# Binding a Response Regulator Domain, Side Chain by Side Chain

A glutamate juts from a helix of the target, a response regulatory domain-containing protein, and an antibody Fv surrounds it with aromatic rings and lysines. The trials below compare variants of that Fv. All structures and binding effects here are computational estimates, which only experiments could confirm.

Target: MSQNKERPVVFVVEDGDGTRQLSCLVLESYGFTCRSAGSVEEALTLIDSDPRVDVLFSDIHFPGGLTGVDLALKTAYAPYNLPVLLTSGLAVEYVEEILPDGVAFLEKPYTPEQLLTAIRSVMAKRRVLATPGV

Starting Fv: VH: QVQLVQSGAEVKKPGASVKVSCKASGYTSTDYFVHWVRQAPGQGLEWMGHIFVLTGKSKYAQNFQDRVTMTRDTSISTAYMELSRLRSDDTAVYYCARSDVFSPRGHIKYWGQGTTVTVSS VL: DIVMSQSPSSLSASVGDRVTITCKSSQSLYYENKQKNFLAWYQQKPGKSPKLLIYWADKLQSGVPDRFSGSGSGTDFTLTISSLQPEDFATYYCQQNLMKFTFGQGTKLEIK

Computed backbone of the complex, before any changes:
Amino acid sequence: MSQNKERPVVFVVEDGDGTRQLSCLVLESYGFTCRSAGSVEEALTLIDSDPRVDVLFSDIHFPGGLTGVDLALKTAYAPYNLPVLLTSGLAVEYVEEILPDGVAFLEKPYTPEQLLTAIRSVMAKRRVLATPGV
Amino acid sequence: QVQLVQSGAEVKKPGASVKVSCKASGYTSTDYFVHWVRQAPGQGLEWMGHIFVLTGKSKYAQNFQDRVTMTRDTSISTAYMELSRLRSDDTAVYYCARSDVFSPRGHIKYWGQGTTVTVSS
Amino acid sequence: DIVMSQSPSSLSASVGDRVTITCKSSQSLYYENKQKNFLAWYQQKPGKSPKLLIYWADKLQSGVPDRFSGSGSGTDFTLTISSLQPEDFATYYCQQNLMKFTFGQGTKLEIK
């Protein structure tokens, strides 16, 4: 575990092509490998086929489909147990109710340094989350 | 369009509990809050709390914190509010109301018809 | 806790009158990150559920007549009905939604 020299993989879920590409460029400049998808449904398909993901970084809002909260509910707990960071322009006071337990949040707008700090914090807090009965 | 239909009127004795249901029509989405608001006879509106249907997480007004439980069953699009240790001053009409997570905060557009709960000795 | 105070508690007016109702909060409702005041106005007729009129202090809800308007910022807010109609007699509530949710006590508007 502590001897792994491979670059950590951040999976970025973002519906805007330009924004997605920019996020990947920023993350790669900080020493991460970036994988990405344009929707929650695409992300789930890709993660199921290739589970090499160290952090899932996703917007909450996606037009016409599943949200980033749905993605977090499916991936943050067993069997996936992925560290998840969600991002949105929603007010922080509102976020407590909408975030699944153990899922981190980054309020928009953020700087590249704030993104890096949030990603590292989520990775350092790696844990297995049990799915509650309700 | 969106309709919230609440369970029927209840008559309870002091010390009992009441559980009011709120069924949303025609929706498969779970990205919304259900709020519970009560109104005692001749009095104003009192927010009791809300639940985010997708996660099941709730937040309560301070004066209800130790007596109220808000839950939901997403399979039947129904939210519940349970108030325990009832007293006569809990006699009120109880409303459920819905807001969408991506709408402005406090944009509570859809309201149920209300459920009268009478607590008498 | 944010306390909401409305005034007046009741008001009588004639059809065609301009009516103002005021609402004060114990704390500022201005959220700088969104540049919005987290204040709403609701109308409630006897025996009916509340109806949203105004959100973000000054934004008119879809389907609400434009004789209704909201104004104010920070701690002081006003609901105005520019030309009172018979269907406007009701009780009006302000509601802060910055930190939890709190309604004012209500203002009962009666038509003379």
């Amino acid at each position: 575990m502590s001897q792994n020299k491979e670059r950590p993989v951040v999976f970025v879920v973002e519906d805007g092509d330009g924004t997605r590409q920019l996020s990947c460029l920023v993350l790669e400049s900080y020493g991460f490998t970036c994988r990405s998808a344009g929707s929650v449904e695409e992300a789930l398909t890709l993660i199921d086929s290739d589970p090499r993901v160290d952090v899932l970084f996703s917007d909450i809002h996606f037009p016409g489909g599943l949200t980033g909260v749905d993605l977090a509910l499916k991936t943050a707990y067993a069997p996936y147990n992925l560290p998840v960071l969600l991002t949105s322009g929603l007010a922080v006071e509102y976020v407590e109710e909408i975030l699944p337990d153990g899922v981190a949040f980054l309020e928009k707008p953020y700087t590249p340094e704030q993104l890096l700090t949030a990603i590292r914090s989520v990775m350092a807090k790696r844990r297995v989350l049990a799915t509650p009965g309700v | 369009q969106v309709q919230l239909v609440q369970s029927g009127a209840e008559v309870k004795k002091p010390g009992a509990s009441v559980k009011v249901s709120c069924k949303a029509s025609g929706y498969t989405s779970t990205d919304y809050f259900v709020h519970w608001v009560r109104q005692a006879p001749g009095q104003g509106l009192e927010w009791m709390g809300h639940i985010f249907v997708l996660t099941g997480k709730s937040k309560y007004a301070q004066n209800f914190q130790d007596r109220v439980t808000m839950t939901r069953d997403t399979s039947i699009s129904t939210a519940y509010m349970e108030l325990s240790r009832l007293r006569s001053d809990d006699t009120a009409v109880y409303y459920c109301a819905r807001s969408d997570v991506f709408s402005p905060r406090g944009h509570i557009k859809y309201w149920g018809q209300g459920t009268t709960v009478t607590v008498s000795s | 806790d944010i306390v909401m105070s409305q005034s007046p508690s009741s008001l009588s007016a004639s059809v065609g009158d301009r009516v103002t109702i005021t609402c004060k909060s114990s704390q500022s409702l201005y959220y700088e990150n969104k540049q919005k005041n987290f204040l709403a106005w609701y109308q409630q007729k006897p025996g009916k559920s509340p109806k949203l009129l105004i959100y973000w202090a000054d934004k008119l809800q879809s389907g609400v007549p434009d004789r209704f308007s909201g104004s104010g910022s920070g701690t002081d807010f006003t609901l105005t009905i520019s030309s009172l109609q018979p269907e406007d007699f009701a009780t009006y509530y302000c509601q802060q939604n910055l930190m939890k949710f709190t309604f004012g006590q209500g203002t009962k508007l009666e038509i003379k």

HC and LC mark the antibody's heavy and light chains, each numbered sequentially. The glutamate is the target's Glu97, and the starting Fv is the first running best.

## Trial 1: HC F52H

Q: HC Phe52, in CDR-H2, rests against target Glu97 and Ile98. What does histidine do here?

A: The variant ranks lower and cannot be placed reliably. A polar ring probably suits Ile98 less well.

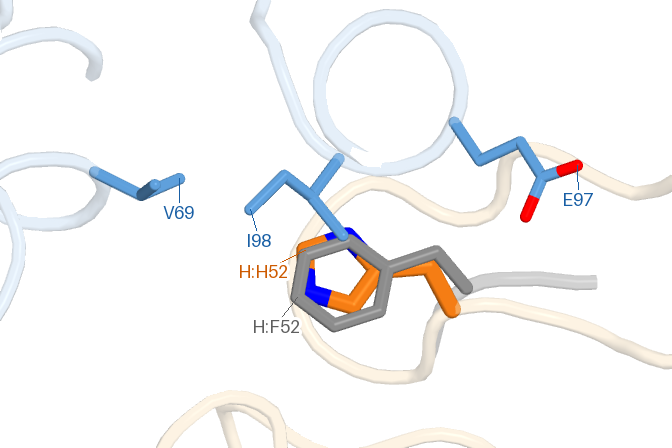
HC F52H near target Val69, Glu97 and Ile98, with the old side chain gray, the new orange and the target blue. Here and below, any dashes link polar atoms that lie close in one sampled model; some don't hold up in repeat predictions, and the text doesn't count them.

## Trial 2: HC F102P

Q: HC Phe102, in CDR-H3, touches target Ile60, His61 and Thr67. How does proline compare?

A: It is predicted to bind more weakly, with no dependable pose. Proline removes the aromatic surface and may distort the loop.

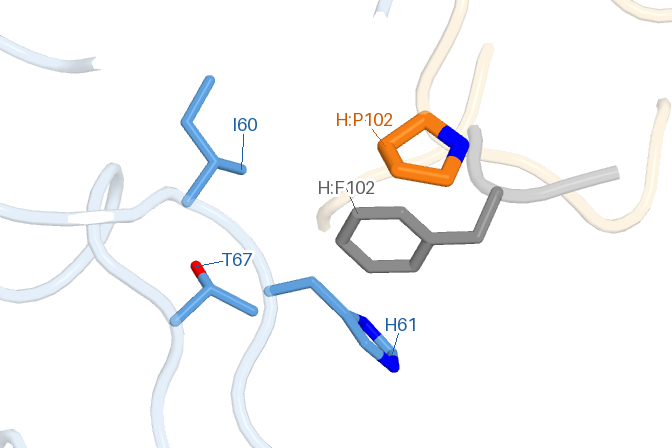
HC F102P overlaid on the earlier pose, with target Ile60, His61 and Thr67.

## Trial 3: HC R105D

Q: HC Arg105, in CDR-H3, lies against target Tyr94. What follows from reversing its charge?

A: The variant ranks far higher and becomes the running best. HC Asp105 makes no lasting contact, but LC Asn97 now hydrogen-bonds to Tyr94, and HC Phe102 reaches target Leu90. Removing arginine may relieve crowding around the tyrosine.

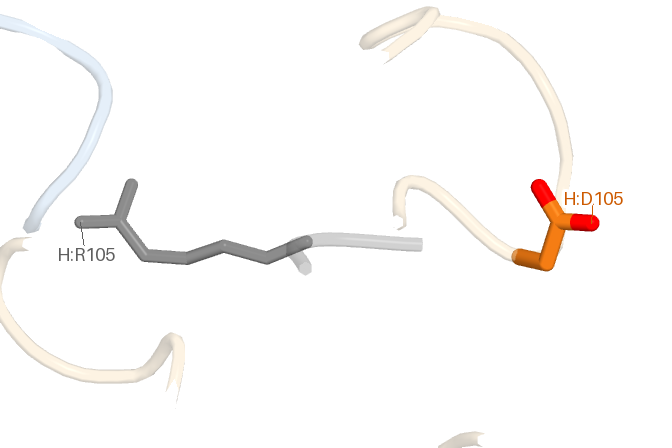
HC R105D, with the old binder overlaid on the new pose.

## Trial 4: HC T55F and K57T

Q: In CDR-H2, HC Thr55 hydrogen-bonds to target Glu97's backbone. HC Lys57 touches Glu97, bonds to target Leu99's backbone and salt-bridges target Asp101. What if they become phenylalanine and threonine?

A: The pair is expected to reduce affinity sharply, and its placement is uncertain. Lost polar bonds are a plausible cause, though this trial cannot separate the substitutions.

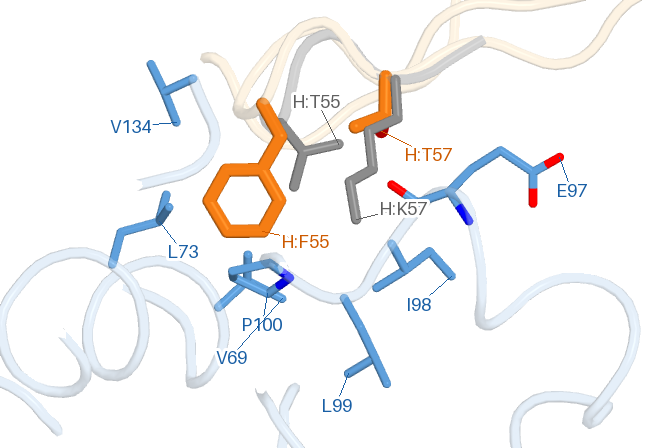
HC T55F and K57T overlaid on the earlier pose, near target Glu97, Ile98, Leu99 and Pro100.

## Trial 5: HC F102Q

Q: HC Phe102 now meets target Ile60, His61 and Leu90. How does glutamine fare?

A: It is inferior by the score. HC Gln102 and HC Asp31 both hydrogen-bond to His61, which apparently does not repay the lost hydrophobic contact.

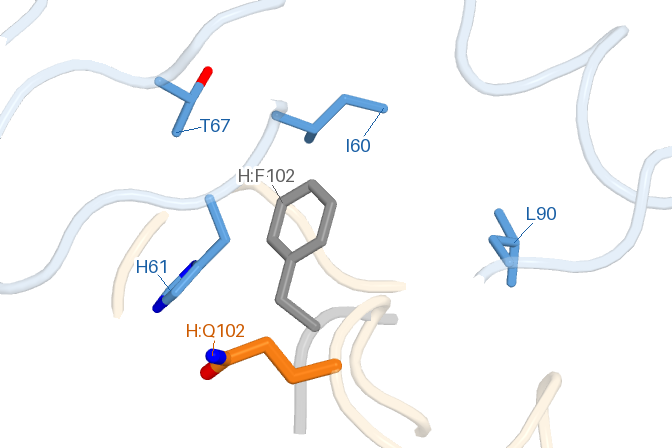
HC F102Q with target Ile60, His61, Thr67 and Leu90.

## Trial 6: HC D31F

Q: HC Asp31, in CDR-H1, touches target Thr67. What does phenylalanine do here?

A: It is predicted to bind more tightly and joins the running best. The ring covers target Ile60, Thr67 and Val69, although LC Phe38 leaves target Ala91. This largely nonpolar patch likely prefers a ring to a charge.

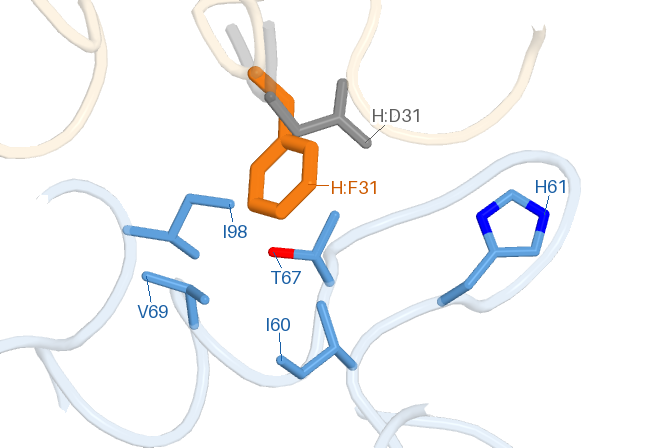
HC D31F with target Ile60, Thr67 and Val69.

## Trial 7: LC N97Q

Q: LC Asn97, in CDR-L3, hydrogen-bonds to target Tyr94 through both backbone and side chain. What changes with the longer glutamine?

A: It ranks about the same and is not kept. The backbone bond survives, LC Tyr31 bonds to target Val92's backbone, and LC Phe38 regains target Ala91. These gains may offset the lost side-chain bond.

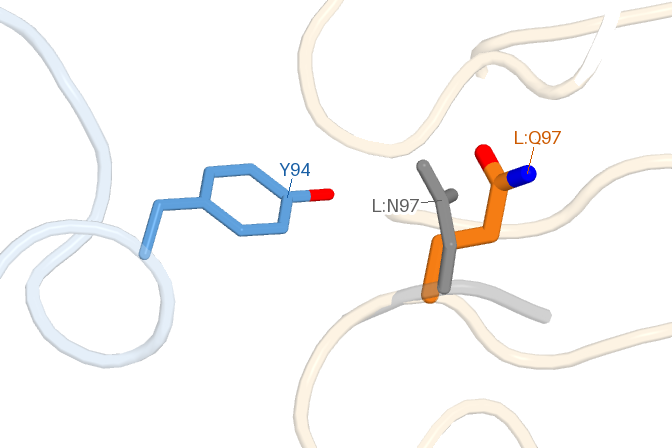
LC N97Q beside target Tyr94.

## Trial 8: HC F52M

Q: How does methionine compare with HC Phe52 against target Glu97 and Ile98?

A: Predicted affinity is essentially unchanged, so the running best stands. Methionine keeps those contacts, suggesting that nonpolar bulk suffices. HC Thr55 gains target Ile98, while HC Lys59 loses a salt bridge to target Glu93 and LC Lys34 slips off target Gly89.

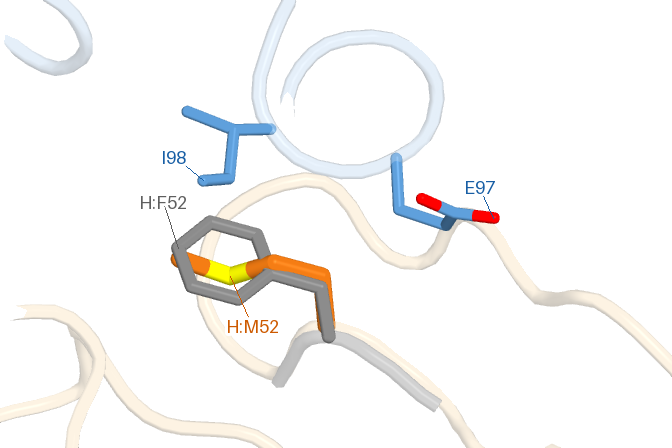
HC F52M with target Glu97 and Ile98.

## Trial 9: HC T55Y

Q: HC Thr55 bonds to target Glu97's backbone. What happens with tyrosine?

A: The variant ranks far lower, without a trustworthy pose. As with phenylalanine in trial 4, a large ring probably fits poorly where a short hydroxyl side chain meets the backbone.

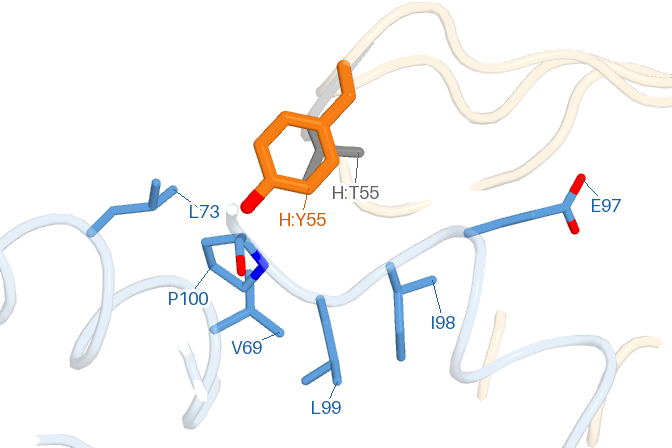
HC T55Y near target Leu73, Glu97, Ile98 and Pro100.

## Trial 10: HC F31V

Q: HC Phe31 covers target Ile60, Thr67 and Val69. How does valine fare?

A: It is predicted to bind much more weakly, and its position on the target is unresolved. Valine is hydrophobic but may be too short to span the patch.

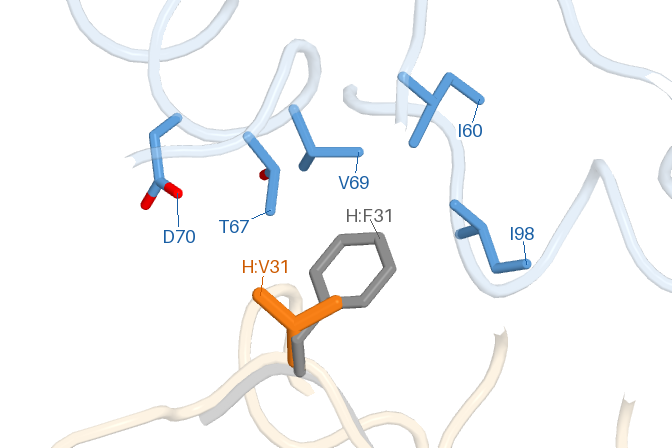
HC F31V near target Ile60, Thr67 and Val69.

## Trial 11: HC F52M and G106V

Q: HC Phe52 contacts target Glu97 and Ile98, while HC Gly106, in CDR-H3, only grazes target Tyr94. What do methionine and valine do together?

A: They are expected to enhance affinity, and both enter the running best. HC Met52 preserves the old contacts, and HC Val106 presses against Tyr94. HC Thr55, LC Tyr31 and LC Phe38 gain contacts, while LC Asn97 loses its side-chain bond and LC Lys34 eases off target Gly89. Since F52M alone was neutral, valine's added nonpolar surface likely explains the gain.

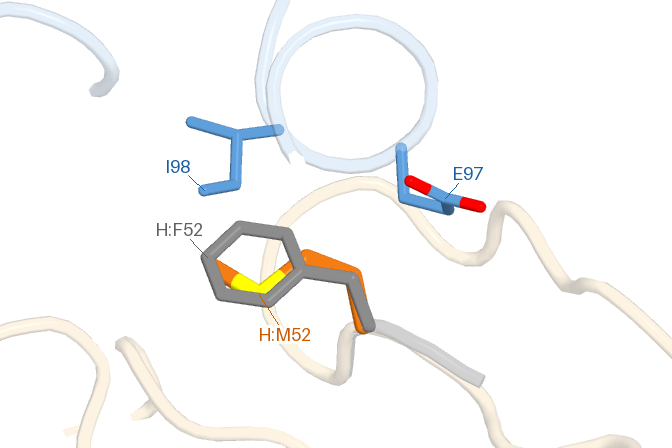
HC F52M with target Glu97 and Ile98.

## Trial 12: LC N97F

Q: LC Asn97 now holds target Tyr94 through a backbone hydrogen bond alone. What if it becomes phenylalanine?

A: The variant is superior by the score and becomes the running best. That bond persists, HC Phe33 meets Tyr94, and HC Leu54 reaches target Asp70. The new ring adds no target contact itself, so its effect may be indirect.

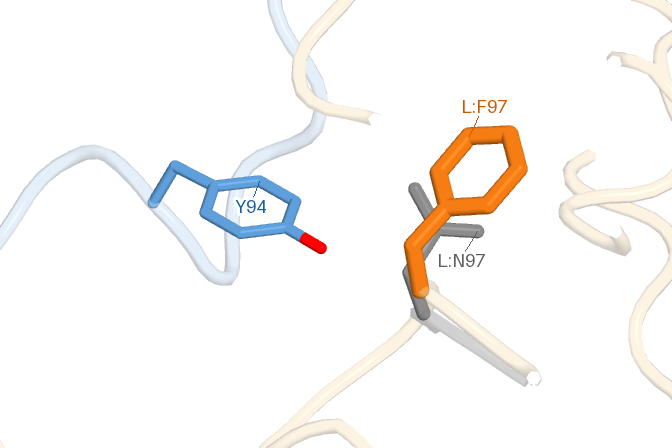
LC N97F beside target Tyr94.

## Trial 13: HC L54V and F102T

Q: HC Leu54, in CDR-H2, touches target Val69, Asp70 and Leu73, and HC Phe102 touches target Ile60 and His61. How do valine and threonine compare?

A: Together they rank lower. HC Val54 retains only Val69, and HC Thr102 merely brushes His61. New hydrogen bonds from HC Val101 and Ser103 accompany lost contacts with target Ile98 and Val92. Reduced packing seems responsible, but either substitution could be the cause.

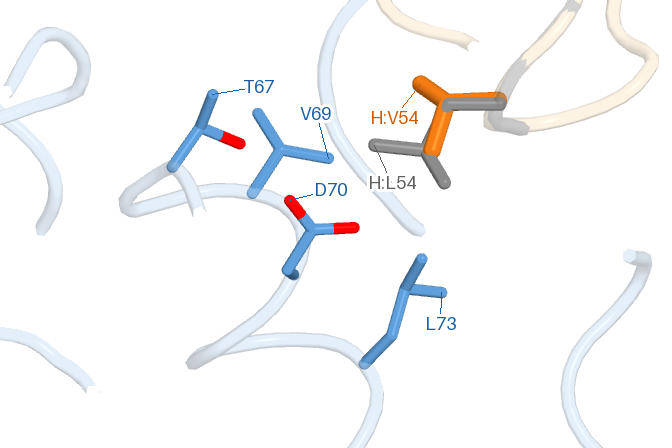
HC L54V with target Thr67, Val69, Asp70 and Leu73.

## Trial 14: LC K34Q

Q: LC Lys34, in CDR-L1, hardly reaches target Gly89. What does glutamine change?

A: It is expected to reduce affinity greatly. Glutamine hydrogen-bonds to Gly89's backbone and other polar contacts form, but HC Phe33 and His50 lose target Tyr94, and HC Leu54 loses target Asp70. These mixed shifts do not clearly explain so large a drop. Lysine's charge may matter near this acidic surface.

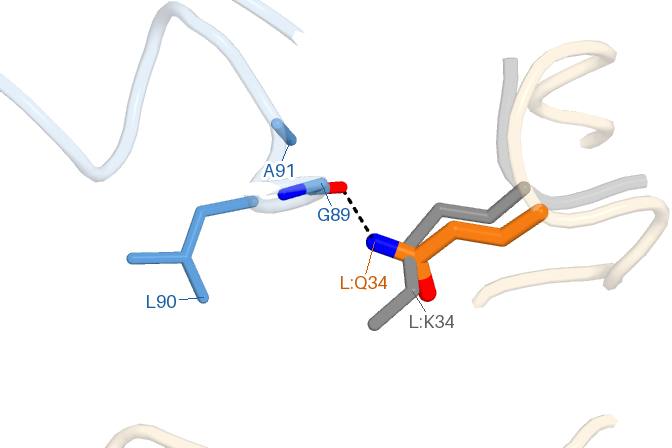
LC K34Q with target Gly89, Leu90 and Ala91.

## Trial 15: HC F33H

Q: HC Phe33, in CDR-H1, sits against target Tyr94, Glu97 and Ile98. What happens with histidine?

A: The variant ranks far lower, and no reliable pose emerges. A smaller, more polar ring probably covers this helix face poorly.

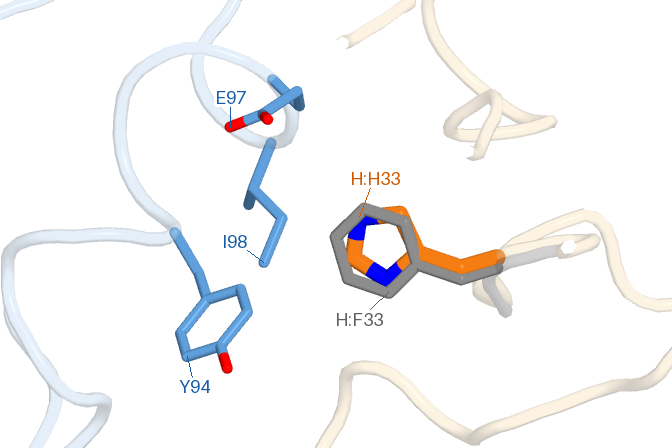
HC F33H overlaid on the earlier pose, with target Tyr94, Glu97 and Ile98.

## Trial 16: LC M99K

Q: LC Met99, in CDR-L3, leans on target Glu93. How does lysine fare?

A: It ranks about level and is not carried forward. Lysine touches Glu93 without forming a salt bridge, so it may simply act as another long, flexible side chain.

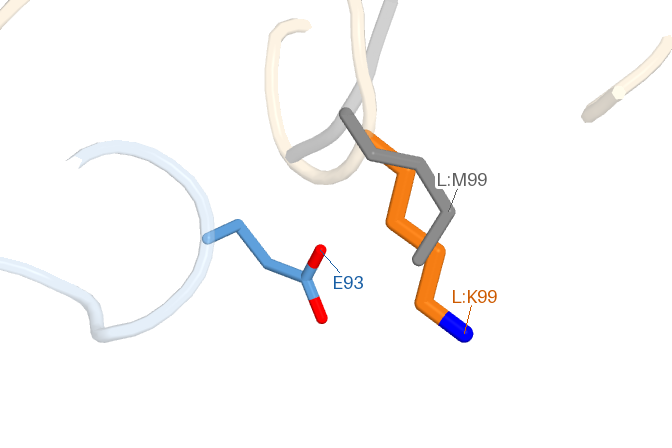
LC M99K beside target Glu93.

## Trial 17: HC F31T

Q: HC Phe31 now spans target Ile60, Thr67, Val69 and Ile98. What does threonine do here?

A: It is predicted to bind far more weakly. Threonine hydrogen-bonds to Thr67 but gives up the hydrophobic contacts. Like valine, it seems to lack the necessary reach.

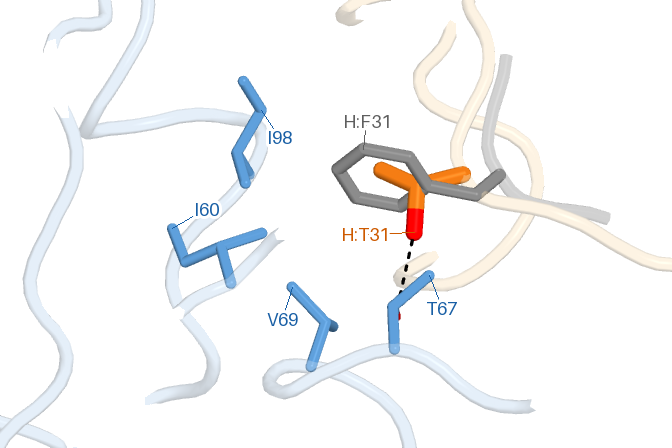
HC F31T with target Ile60, Thr67, Val69 and Ile98.

## The design with HC D31F, F52M, R105D, G106V and LC N97F

The overall best comes from trial 12. It ranks far higher than the start, and its interface is predicted with confidence.

Final Fv: VH: QVQLVQSGAEVKKPGASVKVSCKASGYTSTFYFVHWVRQAPGQGLEWMGHIMVLTGKSKYAQNFQDRVTMTRDTSISTAYMELSRLRSDDTAVYYCARSDVFSPDVHIKYWGQGTTVTVSS VL: DIVMSQSPSSLSASVGDRVTITCKSSQSLYYENKQKNFLAWYQQKPGKSPKLLIYWADKLQSGVPDRFSGSGSGTDFTLTISSLQPEDFATYYCQQFLMKFTFGQGTKLEIK

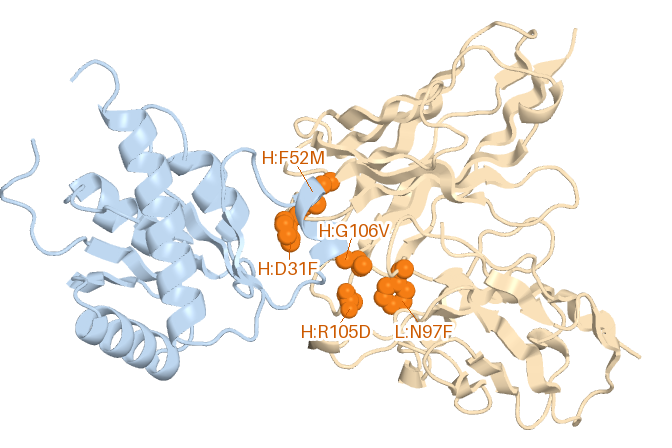
The final complex, with the target pale blue, the binder pale orange and the substituted side chains as orange spheres.

## What this target wants

The predictions favor broad nonpolar cover over target Ile60, Val69, Tyr94 and Ile98. That means phenylalanine at HC 31, 33 and 102, methionine or phenylalanine at HC 52, and probably leucine at HC 54 and valine at HC 106. Near Tyr94, they prefer aspartate to arginine at HC 105 and phenylalanine to asparagine at LC 97, apparently for indirect reasons.

Around target Glu97, the modelled interface keeps a polar network of HC His50, Thr55, Lys57 and Lys59, with Lys57 also bridging to target Asp101. LC Lys34 is favored over glutamine despite little direct contact.

The predictions disfavor bulky rings at HC 55, histidine at HC 33 or 52, short side chains at HC 31, and proline or glutamine at HC 102. On this surface, a new hydrogen bond is not expected to make up for lost hydrophobic packing.